The starting design is an 87-residue minibinder that lays its second and third helices against a largely β-stranded surface of a phage tail tube protein from Acetobacteraceae.

Target: MAYQPGALAGTSYLTVGGLALPVVSGVGYGVSRSQKETLTGQDGVHGFSVKPIPGFIKAVVRDIAEISVAEFEAMEDVPVSLELANGKRISGNGMWCVGAIEVNSDEATIELRFEGPDVEET

Starting design: MDFRAIFREAEEEVLREEVKELRKRRPGMSEEEAREWLKMGIEDREELILSLLRARERNGINSYEEQKRFVRRYARPRARFMARYAQ

Here is the predicted structure of the unmutated complex.
Amino acid sequence: MAYQPGALAGTSYLTVGGLALPVVSGVGYGVSRSQKETLTGQDGVHGFSVKPIPGFIKAVVRDIAEISVAEFEAMEDVPVSLELANGKRISGNGMWCVGAIEVNSDEATIELRFEGPDVEET
Amino acid sequence: MDFRAIFREAEEEVLREEVKELRKRRPGMSEEEAREWLKMGIEDREELILSLLRARERNGINSYEEQKRFVRRYARPRARFMARYAQ
Repeated sequence: MAYQPGALAGTSYLTVGGLALPVVSGVGYGVSRSQKETLTGQDGVHGFSVKPIPGFIKAVVRDIAEISVAEFEAMEDVPVSLELANGKRISGNGMWCVGAIEVNSDEATIELRFEGPDVEET
Repeated sequence: MDFRAIFREAEEEVLREEVKELRKRRPGMSEEEAREWLKMGIEDREELILSLLRARERNGINSYEEQKRFVRRYARPRARFMARYAQ
């Protein structure tokens, strides 16, 4: 598996399990976080609970590595990172694939969505 | 094909395993409490998963068992994620 240096200026990449795939469109992410929820009892509010929210990373990519939909769908416990053209980097460890949908077979484009416990901006 | 039934069946299979594991680490947590906590994580993206099951069927994946297996692959990591934060 080769590192792919020399990415074109302005090109975003999604790296999945060490494989860098060029982003075509559809970039999105959510950091892993906690959502506070107010607890209400018979005698009023006692405080709040913390609902864990897994983070996610998604993008439409060009599958230059010819990975099948089924192979993407089976990915779990992999590192995923998204490097945006503006220099922002979003990454997570222990990610699992939630969906992989072929968008255009002639252009080898696939919409990918991963979720994980530790998604953050870096 | 009844995709919601597939989802619920796969969810139940995952819950049977993961509730036991959660209760080993949290013995004071009742079975019902553990189930509801884990279900919340699994069902959070139910509608997305149903749409994916429909897309998979359109692409020729017609096996009830293959569709259920796909849901289990989604549900188990979600349950384990929730289990990390129980209590």

The binder's Trp37, Phe81, Met82 and Tyr85 gather around the target's Pro52, while its Leu48, Leu52 and Pro77 rest on Val98, Ile101 and Trp96, respectively. Binder Arg56 and Arg78 form salt bridges with target Glu73 and Glu115. All structures and binding effects described here are computed predictions, not laboratory measurements.

The first mutant changes Trp37 to Leu and Pro77 to Ser, and the predicted effect is negative. These residues lay against the target's Pro52 and Trp96, and without them no reliable binding arrangement emerges. Both replacements offer less nonpolar surface, which may explain the loss. The starting sequence remains the working design.

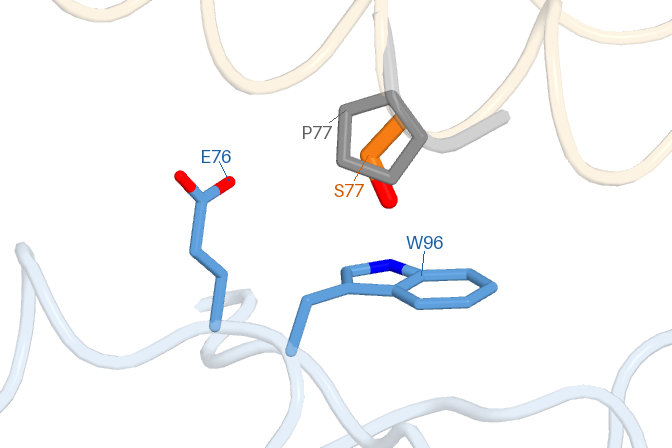
Pro77 to Ser, overlaid on the earlier pose near Glu76 and Trp96, with the old side chain gray, the new one orange and target residues blue. Each close-up shows one of several predicted models, with close polar atoms joined by dashes; the text counts only contacts that most of the models share.

Changing Phe81 to Tyr and Met82 to Phe also has a negative predicted effect. Phe81 touched the target's Pro52, Ile53, Pro54 and Pro117, and Met82 shared Pro52. The mutant cannot be placed with confidence, perhaps because this nonpolar patch has little room for a hydroxyl group or another ring.

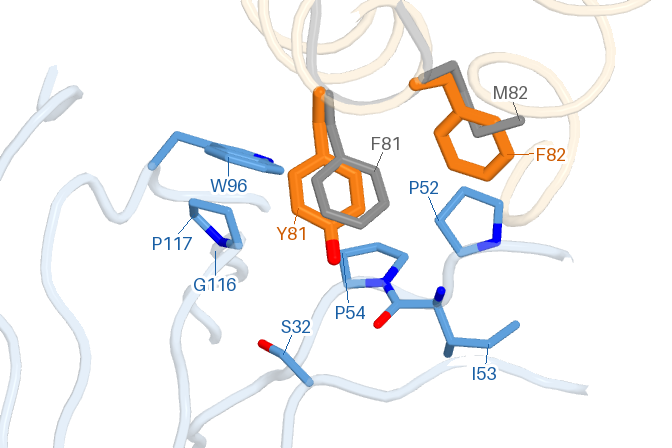
Phe81 to Tyr and Met82 to Phe, overlaid on the earlier pose near the target's Pro52, Ile53, Pro54 and Pro117.

With Leu52 to Ile and Tyr85 to His, the predicted effect is strongly positive. Binder residue 52 trades the target's Ile101 for Val98, and His85 keeps the contact with Pro52. Elsewhere, binder Ala55 settles against Ile101 and Phe81 reaches Trp96. The helices seem to fit the nonpolar surface better, although neither mutation can be credited alone. Both enter the working design.

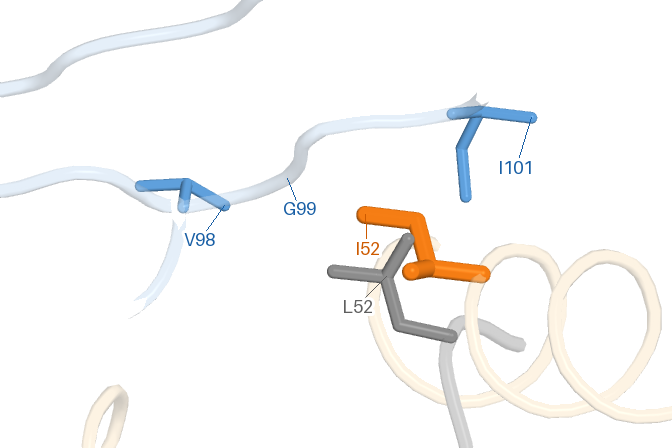
Leu52 to Ile beside the target's Val98, Gly99 and Ile101.

Pro77 to Val with Phe81 to Leu gives a strongly negative predicted effect. Both original residues touched the target's Trp96, and the mutant has no dependable pose. Leucine is hydrophobic, but may be unable to span the patch that the flat phenyl ring covered.

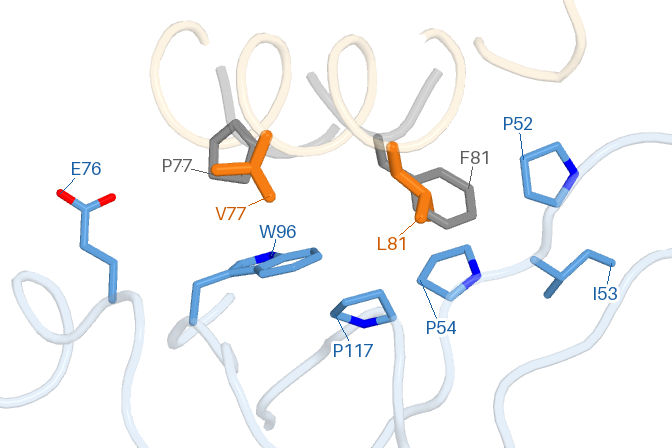
Phe81 to Leu and Pro77 to Val near the target's Pro52, Pro54, Trp96 and Pro117.

For Arg56 to His and Phe81 to Glu, the prediction is again strongly negative, and the binder's position becomes uncertain. Histidine is shorter than arginine and mostly neutral, a poor substitute in the salt bridge to target Glu73. Glutamate puts a charge among nonpolar residues, where shedding its water is probably costly.

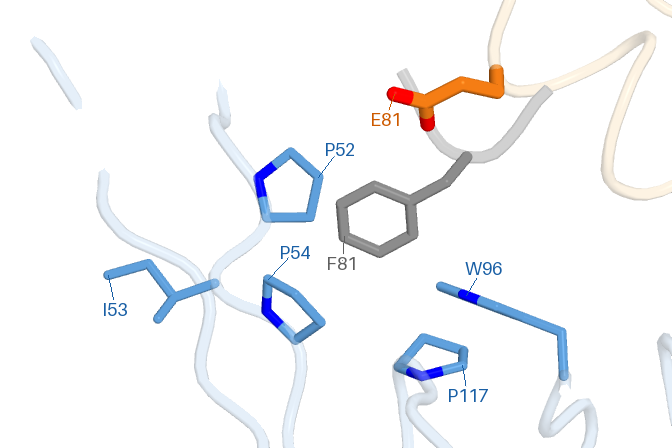
Phe81 to Glu among the target's Pro52, Ile53, Pro54, Trp96 and Pro117.

The mutant combining Ile52 to Tyr and Pro77 to Arg has a large positive predicted effect. Where isoleucine touched only the target's Val98, tyrosine also covers Gly99, Ile101 and Arg113. Arg77 keeps proline's contact with Trp96, adds a salt bridge to Glu76, and hydrogen-bonds to the backbone of Glu73, Ala74, Met75 and Cys97. Arginine suits such a site because its long stem can lie on a ring while its tip donates hydrogen bonds to several carbonyl oxygens. Binder Asn59 also gains a hydrogen bond to the Glu102 backbone, and Phe70 meets Gly99. Either mutation may drive the gain, and the pair is carried into the working design.

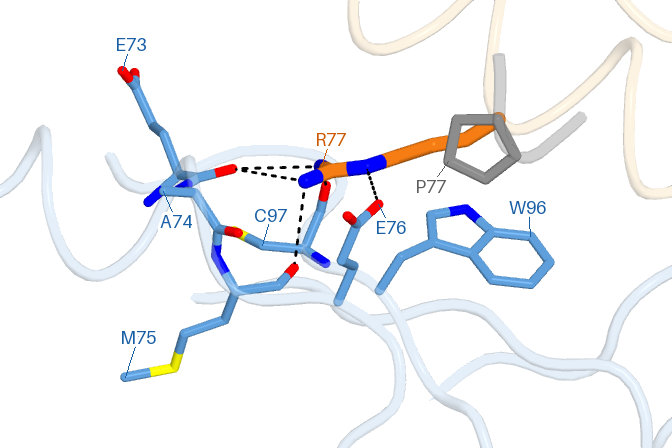
Pro77 to Arg with the target's Glu73, Ala74, Met75, Glu76, Trp96 and Cys97.

A strongly negative predicted effect follows from Leu48 to Ile and Asn59 to Pro. Residue 48, which in the working design lies against the target's Arg113, keeps that contact. Pro59, however, loses the hydrogen bond to the Glu102 backbone and may also distort the second helix, making it the likelier cause.

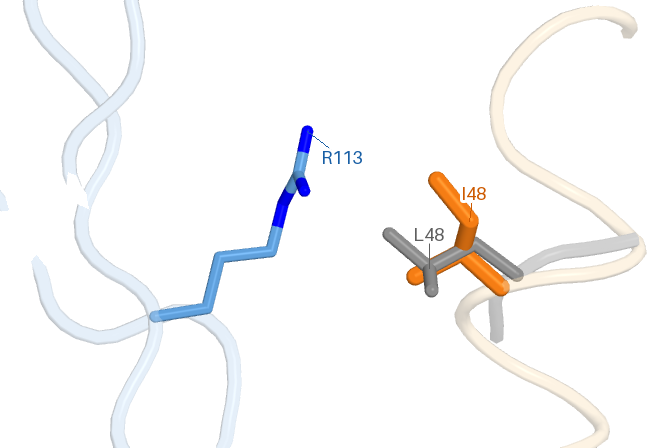
Leu48 to Ile beside the target's Arg113.

Leu48 to Val together with Arg78 to Gly is also strongly negative in the prediction. Valine still touches the target's Arg113, but glycine gives up both the packing against Pro54 and the salt bridge to Glu115. Its flexibility may loosen the third helix as well.

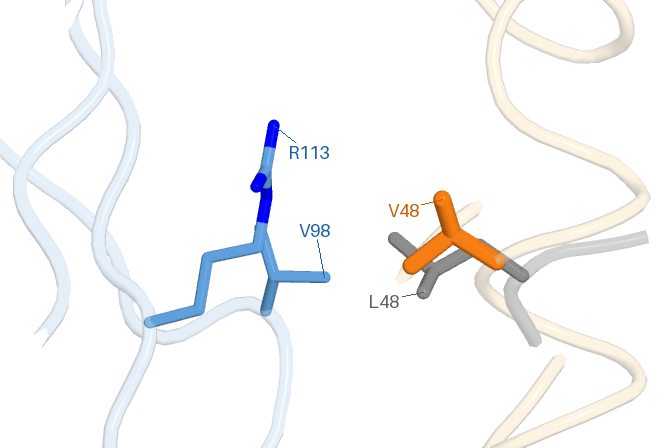
Leu48 to Val near the target's Val98 and Arg113.

When Leu48 to Tyr is paired with Arg73 to Phe, the predicted effect is strongly negative and no convincing complex forms. In the working design, the binder's Arg73 lies against the target's Glu73 and pairs with its charge, which phenylalanine cannot do. Tyrosine may also crowd the space beside target Arg113.

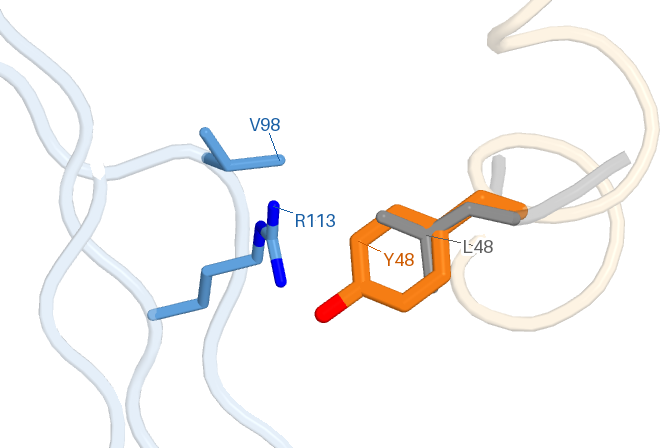
Leu48 to Tyr near the target's Val98 and Arg113.

Arg77 to Ala and Phe81 to Met produce a large negative predicted effect, leaving the pose unresolved. Alanine can supply neither arginine's backbone hydrogen bonds nor its salt bridge to target Glu76. Methionine replaces a rigid ring with a flexible chain, so both contacts with Trp96 are probably weakened at once.

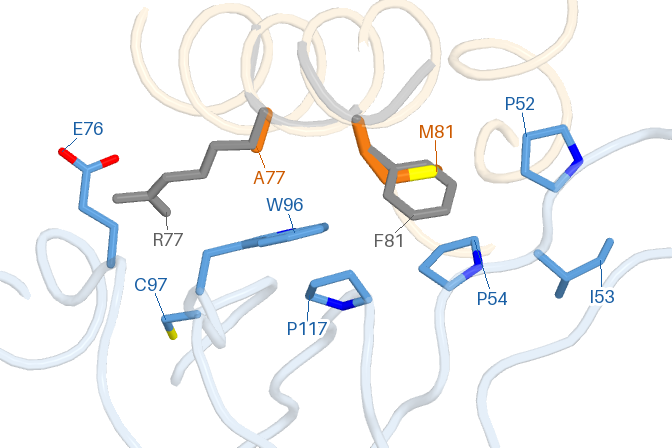
Arg77 to Ala and Phe81 to Met, overlaid on the earlier pose near the target's Pro52, Glu76, Trp96 and Cys97.

The prediction for Asp44 to Trp with Phe81 to Met is strongly negative. Even with Arg77 present, the binder finds no trustworthy placement. This again suggests a need for the phenyl ring, but tryptophan also removes the salt bridge between Asp44 and the target's Lys51, so the causes cannot be separated.

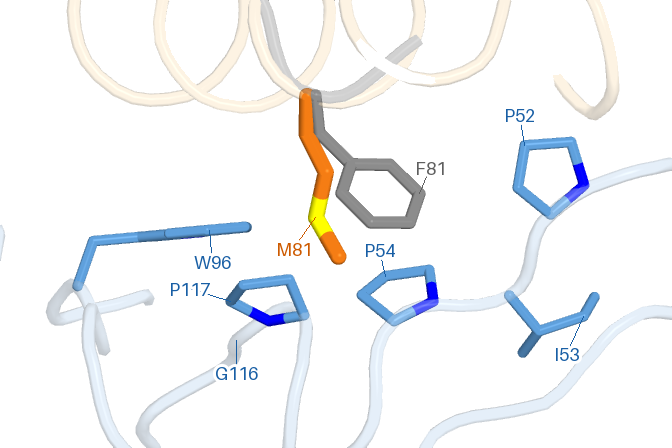
Phe81 to Met, overlaid on the earlier pose near the target's Pro52, Pro54, Trp96 and Pro117.

Changing Ala55 to Val and Phe70 to Tyr has a strongly negative predicted effect. The binder shifts: Val55 loses alanine's contact with target Ile101, and residue 70 moves from Glu73 and Gly99 to Asp77 and Gly94. The binder's Asn59 hydrogen bond and Arg73 salt bridge disappear too. These small additions may be too much for closely fitted sites.

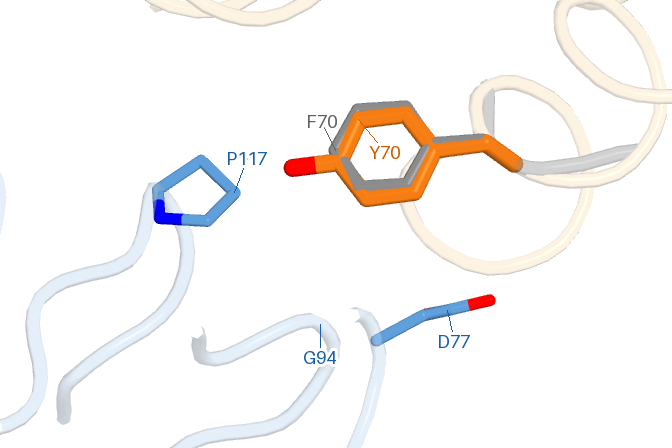
Phe70 to Tyr near the target's Asp77 and Gly94, with the earlier binder overlaid on the new pose.

For Met40 to Arg and Phe81 to Leu, the predicted effect is large and negative, with no well-defined pose. Met40 rested against the target's Lys51, where arginine would bring like charges together. Leucine may again cover too little of the patch between Pro52 and Trp96.

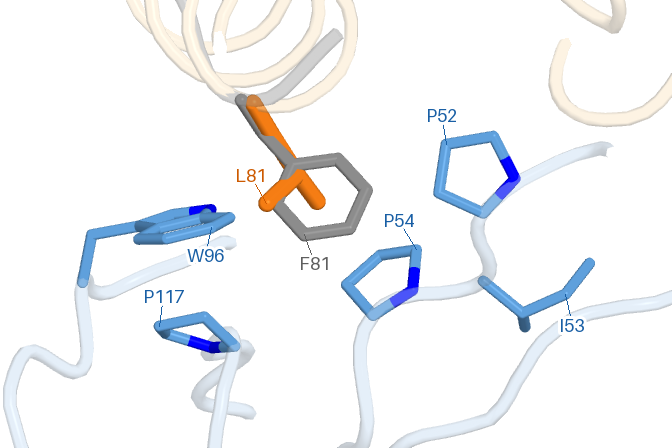
Phe81 to Leu, overlaid on the earlier pose near the target's Pro52, Pro54, Trp96 and Pro117.

Arg56 to Ile and Arg73 to Ile together are strongly negative in the prediction. Both arginines formed salt bridges with the target's Glu73, and Arg56 also touched Ile101. Neither isoleucine holds a lasting contact, and binder Tyr52 slips off Val98. This site appears to need reach and positive charge.

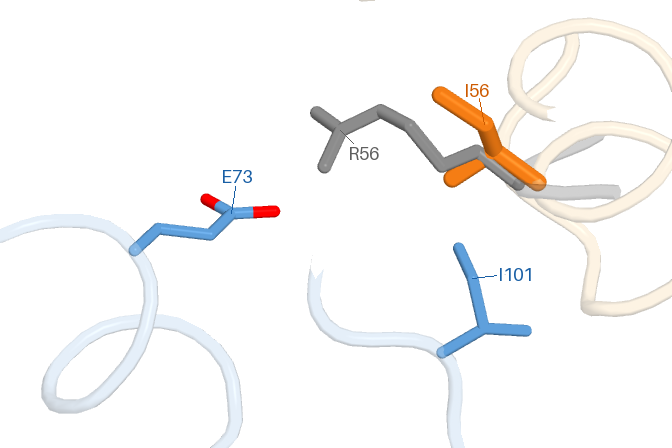
Arg56 to Ile near the target's Glu73 and Ile101.

With Leu48 to Val and Asn59 to Arg, the predicted effect is negative. Val48 still meets the target's Arg113, and Arg59 keeps the backbone hydrogen bond to Glu102 while adding a salt bridge to it. Binder Arg45 gains a hydrogen bond to the Pro54 backbone, but Tyr52 loses Val98. The contacts do not clearly explain the result, and added polar bonds are no guarantee of improvement.

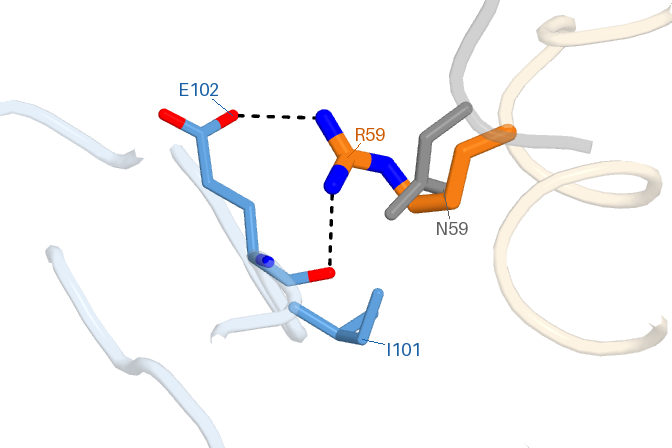
Asn59 to Arg beside the target's Ile101 and Glu102.

Trp37 to Leu with Arg56 to Lys has a strongly negative predicted effect, and the binder's placement is unreliable. Leucine offers less surface to the target's Pro52 than tryptophan did. Lysine retains the charge facing Glu73, but may not reproduce arginine's hydrogen-bond geometry or its contact with Ile101.

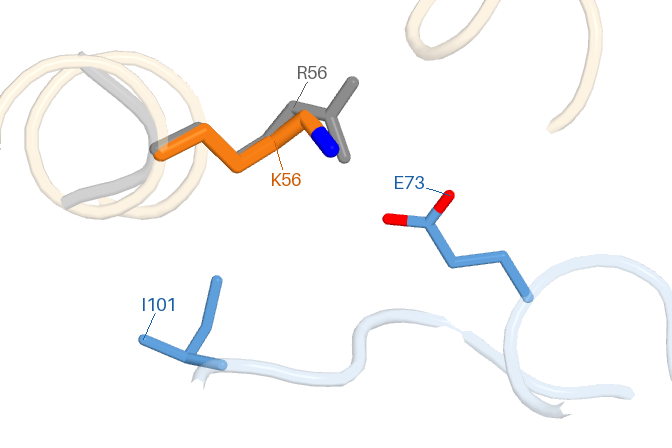
Arg56 to Lys, overlaid on the earlier pose near the target's Glu73 and Ile101.

The best design overall is therefore the working design carrying Leu52 to Tyr, Pro77 to Arg and Tyr85 to His. It is predicted to be far better than the start, with a confidently modelled interface.

Final design: MDFRAIFREAEEEVLREEVKELRKRRPGMSEEEAREWLKMGIEDREELILSYLRARERNGINSYEEQKRFVRRYARRRARFMARHAQ

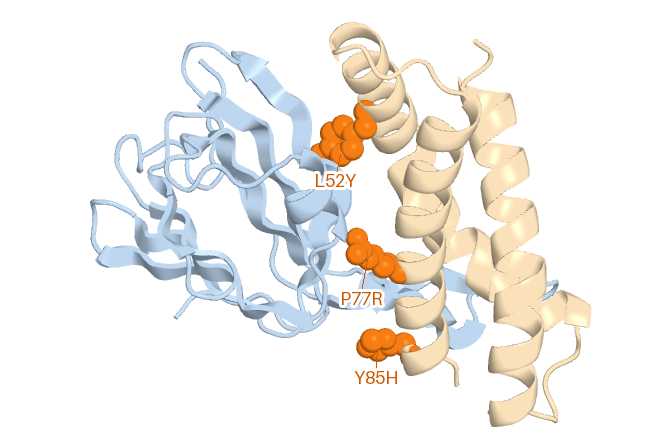
The final complex, with the target pale blue, the binder pale orange and the side chains that differ from the start as orange spheres.

For this target, the predictions favor two regions of nonpolar packing bordered by matched charges. Binder Phe81 covers the target's Pro52, Ile53, Pro54, Trp96 and Pro117, with Trp37, Met82 and His85 also enclosing Pro52. Binder Tyr52 spreads across Val98, Gly99, Ile101 and Arg113, flanked by Leu48, a small Ala55 and Phe70. Long, positive side chains suit the target's acidic residues: Arg56 and Arg73 for Glu73, Arg78 for Glu115, and Arg77 for Glu76 and the nearby backbone. Binder Asp44 complements Lys51, and Asn59 bonds to the Glu102 backbone.

Because the mutations came in pairs, these preferences are inferences. The predictions argue against replacing Phe81 or Trp37, removing the arginines that form salt bridges, enlarging residues 55 and 70, placing positive charge beside the target's Lys51, or putting proline at 59 or glycine at 78.